# Reading a nanobody interface on an Alistipes DUF6291 protein

A methionine on a helix of the target, a DUF6291 domain-containing protein from Alistipes, lies against two phenylalanines of the starting nanobody. The site around it mixes leucines and alanines with polar and charged side chains.

Target sequence: MSTPKADAKERNGFTFFRSFRDAVEMTDRDDQLVLYKAIANYALDGVEPDVSALGALGRLCWTAIRPNIKSGIIRYRN

Starting nanobody (VHH): QVQLVESGGGSVQAGGSLRLSCAASGSTSSIKFVGWFRQAPGKEREGVAALKWSTGRTYYADSVKGRFTVSLDNAKNTVYLQMNSLKPEDTALYYCAAFAPDPDSSDPNLYTVYWGQGTQVTVSA

The predicted pose of the binder on its target:
């Protein structure tokens, strides 16, 4: 678990783009569960997923979508 | 924009081989990843293999590792899936998907996914 920033305003929402879902749907059910949680936890709380829990295609999926999610976090903080 | 056309499907006996092609056209220089997907009737869709366009690095589902090989012919903008030691469980509609930057977005990190229509693979016992 990462250390949350206790004095920052909690983010109430974020844009979940269709491409996130399309990418996640490349993966099996177990990876999809990890990835859907990872999208929400990273976008809302800055918590990185445990990528070792993902298979090879799951890790590729995360690599594809994470940069856009990070851009959204950066815009929110500014 | 990217268009994808799969080909190379067909019927083969168990133990046989097939090579699928995914020919890309349009804005192919923008492609970041290409993945192979399959779906059998009544089953969940699953990813099979993928290739990172810029590096050629390949990724495989555990169920096909060692039997399937994905490769890229840059000159033809075509991704191949070589399927060896085929099993009846490999029977499915196979299709490819390309990840490329969304042309309608100013964020270069936002991708969109382009899908092919698929090619049928049938493996008989």
């Amino acid at each position: 678990m990462s250390t949350p920033k206790a004095d920052a305003k909690e983010r109430n929402g974020f844009t979940f783009f269709r491409s996130f879902r399309d990418a996640v749907e490349m993966t099996d059910r177990d990876d999809q569960l990890v990835l859907y949680k990872a999208i929400a936890n990273y976008a809302l709380d800055g918590v990185e997923p445990d990528v070792s829990a993902l298979g090879a295609l799951g890790r590729l999926c995360w690599t594809a979508i994470r940069p856009n999610i990070k851009s959204g976090i950066i815009r929110y903080r500014n | 924009q990217v268009q994808l056309v799969e080909s190379g499907g067909g019927s083969v006996q168990a133990g046989g081989s097939l090579r699928l092609s995914c020919a890309a056209s349009g804005s192919t220089s923008s492609i970041k990843f290409v993945g192979w997907f399959r779906q059998a009737p009544g089953k969940e869709r699953e990813g099979v293999a993928a290739l990172k366009w810029s590096t050629g690095r390949t990724y495989y589902a555990d169920s096909v590792k060692g039997r399937f090989t994905v490769s890229l012919d840059n000159a033809k903008n075509t991704v191949y899936l070589q399927m060896n030691s085929l099993k009846p469980e490999d029977t499915a509609l196979y299709y490819c998907a390309a990840f490329a930057p969304d042309p309608d977005s100013s964020d270069p990190n936002l991708y969109t996914v382009y899908w092919g229509q698929g090619t049928q693979v049938t493996v008989s016992a």

All structures and binding effects here are predicted by computation, not measured in a laboratory. Residues are numbered sequentially along each chain, without an antibody numbering scheme.

The methionine is target M26, and the phenylalanines are binder F37 in the framework and F99 in CDR3. Every change is made to the binder, and each design is compared with the reference, the best design so far.

## 1. F99→Y

What happens when F99→Y adds a hydroxyl to this CDR3 ring?

The design comes out behind in the prediction, so the starting nanobody remains the reference. F99 rests against target A23 and M26, whereas tyrosine keeps A23 but leaves M26 for A64 and I65. The pose shifts, and binder D107 loses its hydrogen bond to target N68. The hydroxyl may be hard to accommodate in these nonpolar surroundings.

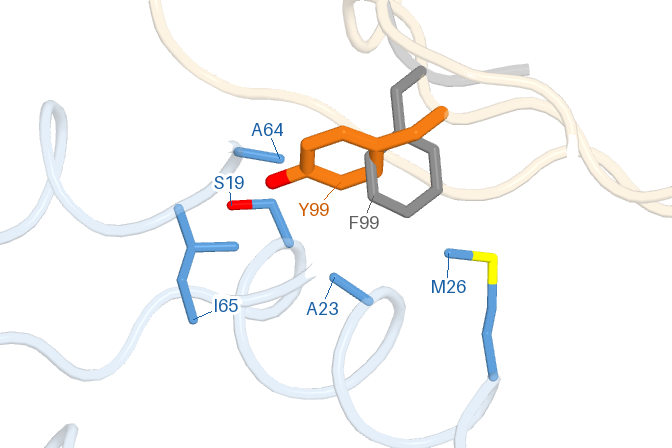
F99→Y near target A23, M26, A64 and I65, with the old side chain gray, the new one orange and target residues blue. In every panel, a dashed line is a polar contact in that particular model; the text follows the consensus of the predictions, so the two can differ.

## 2. K32→F and N109→D

How does K32→F in CDR1 fare together with N109→D in CDR3?

The pair is predicted to boost binding, and this design becomes the reference. K32 has no lasting contact, while F32 lies against target A64. Neighbouring binder F33 trades target A64 for M26. D109 touches target P67 and N68 as the asparagine does, but lacks its hydrogen bond to S71 in this model. The new hydrophobic contact is a plausible cause, though this comparison cannot separate the two changes.

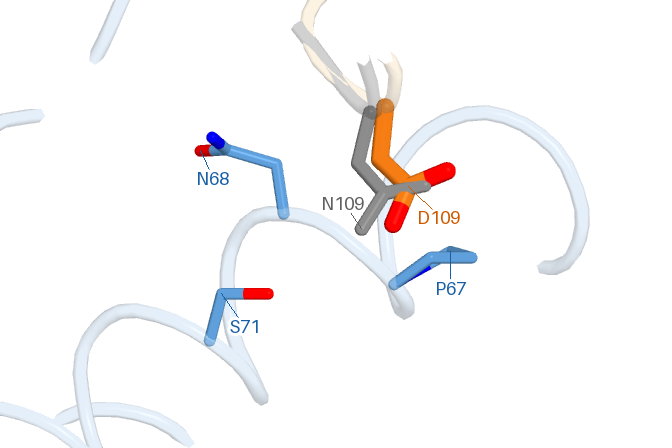
N109→D beside target P67, N68 and S71.

## 3. F33→Y

What does F33→Y do in CDR1?

It falls far behind in the prediction and is dropped. F33 sits against target M26 and L60, but the tyrosine design cannot be placed reliably, leaving no new contacts to interpret. One possible reason is the cost of burying a hydroxyl among hydrophobic side chains without a hydrogen-bond partner.

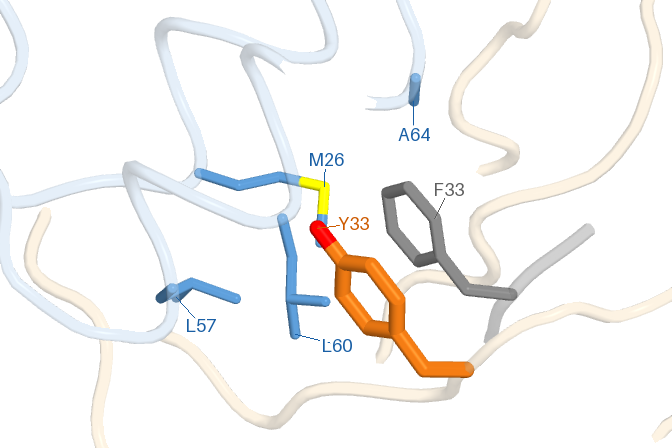
F33→Y with target M26, L57, L60 and A64.

## 4. L110→D

How does the interface respond to L110→D in CDR3?

Predicted binding diminishes sharply, and the reference keeps its leucine. L110 nestles against target F17 and N68; with aspartate, the model finds no trustworthy arrangement of the complex. A carboxylate favors water and probably makes a poor substitute for a hydrocarbon beside the target's aromatic ring.

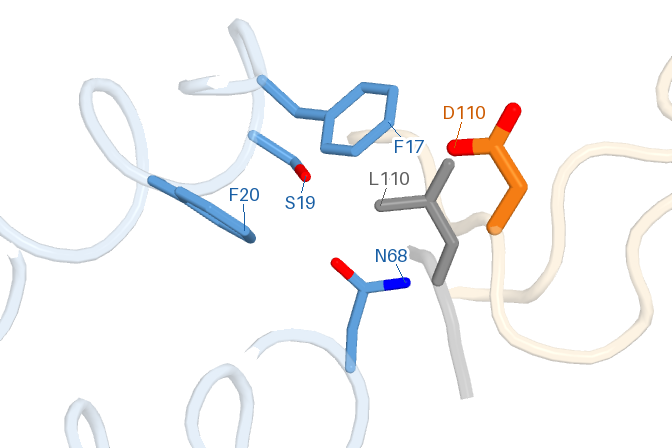
L110→D, overlaid on the reference pose, with target F17, S19, F20 and N68.

## 5. F33→R

What follows when F33→R puts a long, positive side chain in CDR1?

This design comes out far behind in the prediction, so F33 stays. Where the reference has a ring against target M26 and L60, the arginine design has no dependable placement. Taken with the tyrosine result, this suggests that the patch disfavors polar groups, whether charged or neutral.

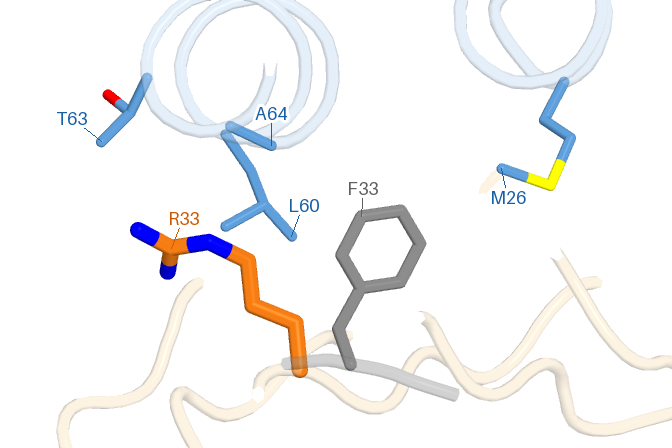
F33→R with target M26, L60, T63 and A64.

## 6. Y111→L

What is the effect of trading a CDR3 ring for a branched chain with Y111→L?

The design comes out ahead in the prediction and is the new reference. Both residues touch target A64 and make a backbone hydrogen bond to target S19. Elsewhere, binder F33 regains contact with target A64. The smaller leucine may let nearby side chains settle better, but its own contacts do not explain the gain.

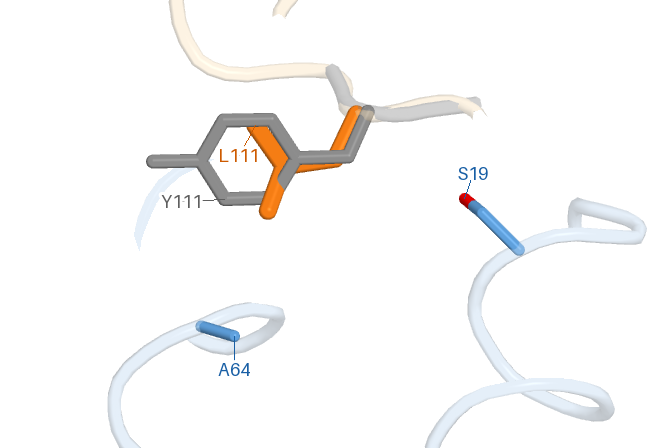
Y111→L beside target S19 and A64.

## 7. V113→T

Where does V113→T, a CDR3 swap between similar shapes, leave the design?

It is predicted to boost binding and is carried forward. Valine simply rests against target D22, while threonine keeps that contact and adds a hydrogen bond. A hydroxyl is a natural partner for a carboxylate, which probably accounts for some of the gain.

The framework adjusts too: binder F37 reaches target E25, and the backbone hydrogen bond of binder G47 moves from target M26 to E25. In CDR2, K52 gains contact with target L60.

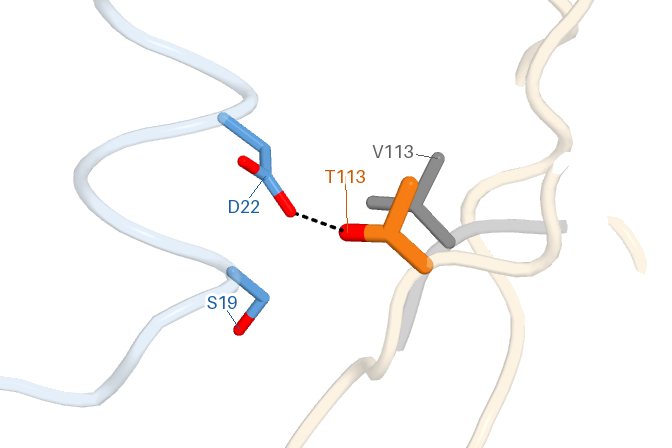
V113→T beside target S19 and D22.

## 8. R57→Y

How does R57→Y in CDR2 compare with the reference?

The two are about level in the prediction, and R57 is retained. Arginine only grazes target A56, and tyrosine forms no persistent contact. The position seems too peripheral for either the charge or the ring to matter much.

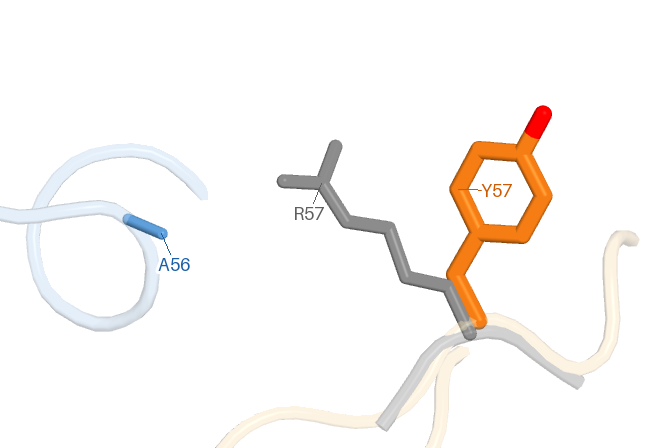
R57→Y near target A56.

## 9. D107→E

What comes of lengthening an acidic CDR3 side chain with D107→E?

Predicted binding gets a boost, making this design the reference. Glutamate preserves aspartate's hydrogen bond to target N68 and salt bridge with R75, and also reaches F17. Binder P108 gains a backbone hydrogen bond to target N68 and contact with S71 and R75, while binder D109 stops leaning on target N68. The extra methylene may let the loop sit more snugly while the charges stay paired.

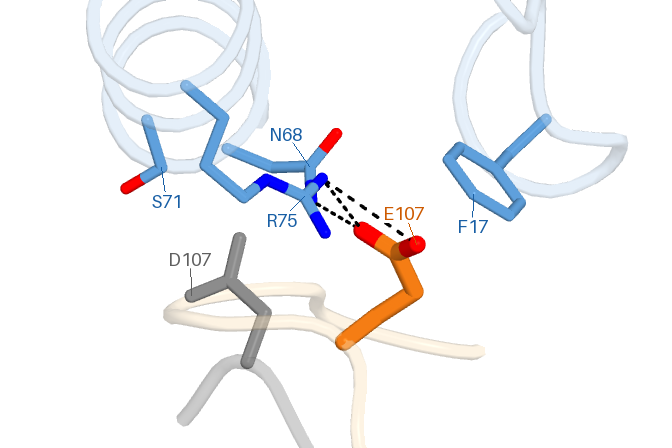
D107→E with target F17, N68, S71 and R75.

## 10. T112→F

What happens when T112→F brings an aromatic ring into CDR3?

Predicted binding is essentially unchanged, and the reference stands. Threonine and phenylalanine each just brush target S19. The larger hydrophobic surface apparently finds little to cover here.

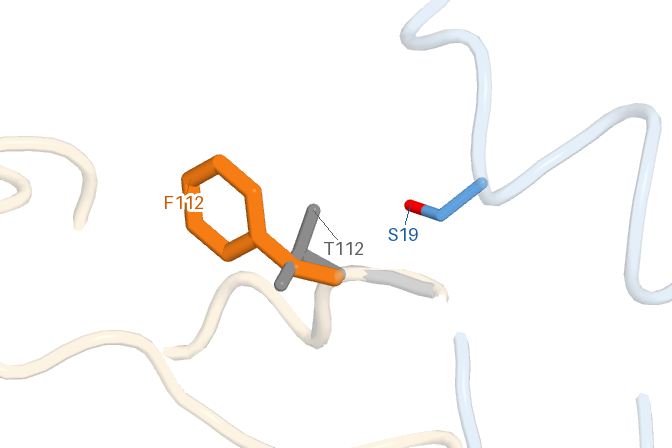
T112→F near target S19.

## 11. A50→I

How does the design fare with A50→I in CDR2?

The change is predicted to diminish binding greatly and is not kept. Alanine scarcely reaches target M26 and L57, whereas isoleucine presses against both. In CDR3, however, P108 loses contact with target S71 and R75, and binder D109 loses the hydrogen bond to target S71 that it has in the current reference. The added bulk may act as a wedge, making local contact at the expense of fit elsewhere.

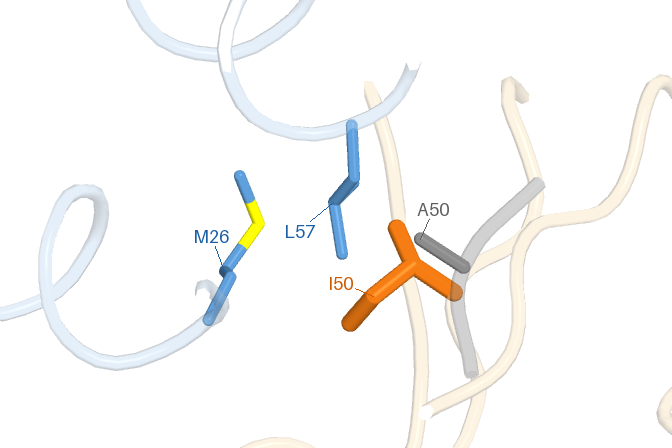
A50→I beside target M26 and L57.

## 12. T112→S

What does removing a methyl group through T112→S do?

The prediction hardly moves, so T112 stays. Serine, like threonine, makes only glancing contact with target S19. With both a larger and a smaller residue tolerated, this CDR3 side chain appears to contribute little.

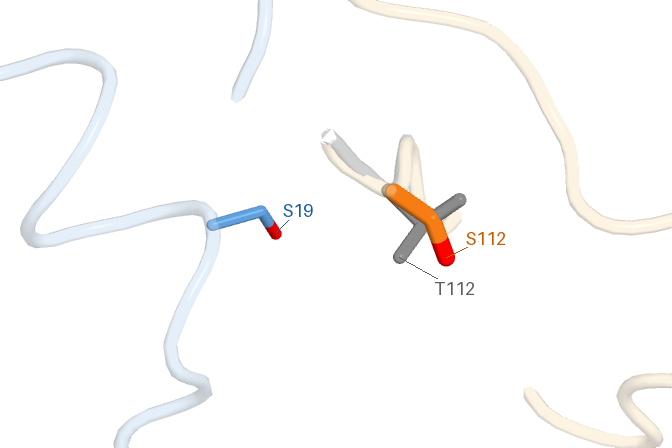
T112→S near target S19.

## 13. F32→G and T112→S

What results from combining F32→G in CDR1 with T112→S in CDR3?

The design comes out behind in the prediction, and neither change is kept. F32 covers target L60, T63 and A64, while glycine holds no stable contact. Binder position 112 still only skims target S19. Hydrogen bonds to target N68 also pass from binder E107 and P108 to D109 and L111.

Because T112→S alone is about neutral, F32→G is the likely cause, perhaps through lost packing or a more flexible loop.

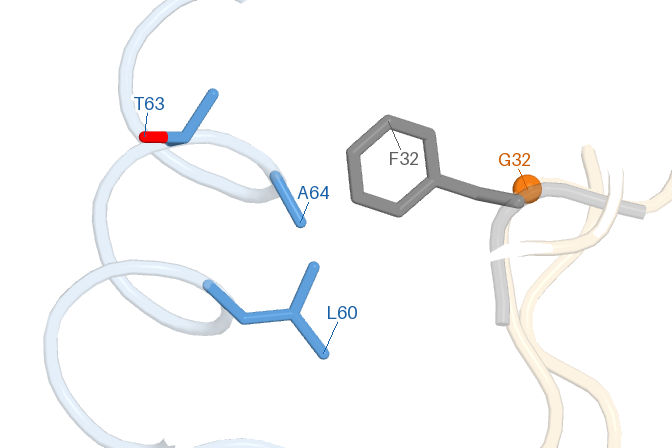
F32→G with target L60, T63 and A64.

## 14. F33→L and Y59→D

How do F33→L in CDR1 and Y59→D in CDR2 perform together?

They put the design far behind in the prediction, and the reference holds. L33 keeps the phenylalanine's contacts with target M26 and L60 but misses A64. Binder Y59 lies across target A56, L57 and L60; aspartate loses L60 but still touches A56 and L57 and hydrogen-bonds to their backbone. Those bonds may not repay the loss of broad aromatic cover, although neither change can be blamed alone.

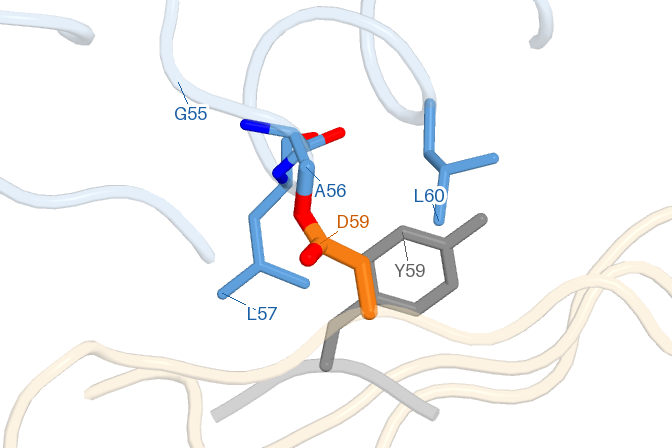
Y59→D with target G55, A56, L57 and L60.

## 15. P108→R and T113→Q

What is the joint effect of P108→R and T113→Q in CDR3?

Binding is predicted to diminish steeply, so both are discarded. Proline touches target S71 and R75 and makes a backbone hydrogen bond to N68, while arginine only brushes N68 and R75. Glutamine keeps threonine's hydrogen bond to target D22 and extends to M26.

The pose shifts, breaking the salt bridge from binder R45 to target E25 and parting binder F32 from target L60. Losing proline's rigidity, adding glutamine's length, or both could be responsible.

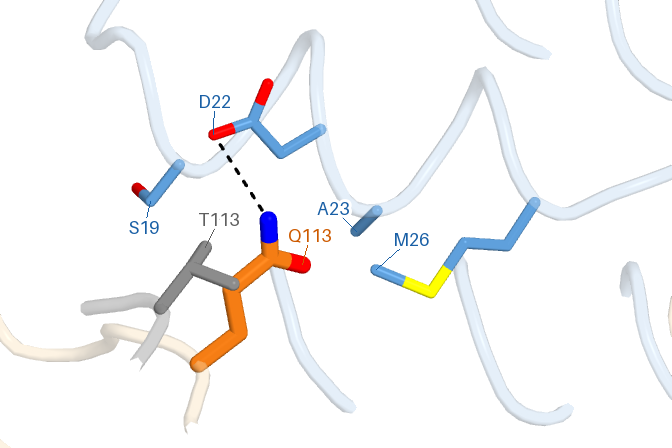
T113→Q with target S19, D22, A23 and M26.

## 16. D109→N

What happens when D109→N restores the starting residue at this CDR3 position?

The prediction is roughly a tie, and D109 remains. In this setting both residues touch target P67 and hydrogen-bond to S71, so the charge seems dispensable. That points to K32→F as the more likely source of the gain in design 2, though other residues have changed since.

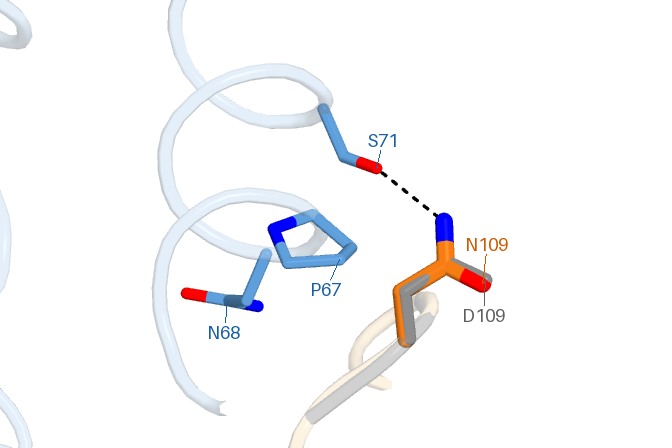
D109→N beside target P67, N68 and S71.

## What the predictions favor

Design 9 is the best overall, carrying K32→F, D107→E, N109→D, Y111→L and V113→T. It comes out far ahead of the starting nanobody in the prediction, with a confidently modelled interface.

Its sequence: QVQLVESGGGSVQAGGSLRLSCAASGSTSSIFFVGWFRQAPGKEREGVAALKWSTGRTYYADSVKGRFTVSLDNAKNTVYLQMNSLKPEDTALYYCAAFAPDPDSSEPDLLTTYWGQGTQVTVSA

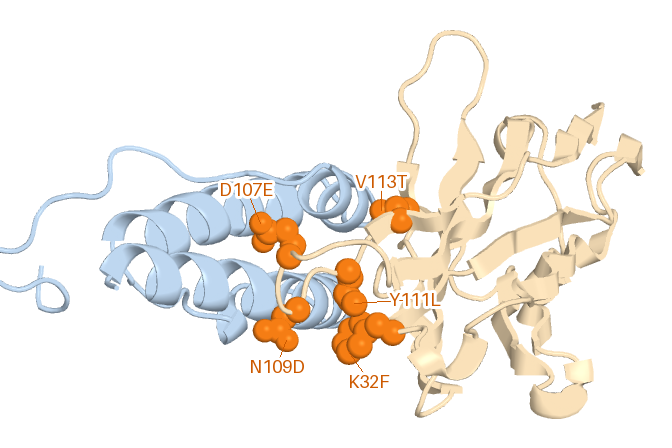
The whole final complex, with the target pale blue, the binder pale orange and side chains that differ from the start as orange spheres.

Over the hydrophobic surface around target M26, L57, L60 and A64, the predictions favor aromatic cover from binder F32, F33 and probably Y59, with a small alanine at position 50. In CDR3 they favor phenylalanine at 99, leucine at 110 against target F17, and leucine at 111 against target A64.

Polar groups are favored where partners await them: binder T113 for target D22, and binder E107 for target N68 and R75. Proline at binder 108 may support that arrangement. Binder position 109 accepts aspartate or asparagine, while 57 and 112 tolerate the substitutions tried.

The predictions argue against a hydroxyl on binder ring 33 or 99, arginine at 33, aspartate at 110, glycine at 32 and added bulk at 50. On this target, a new contact appears most useful when it preserves the existing hydrophobic packing and the seating of CDR3.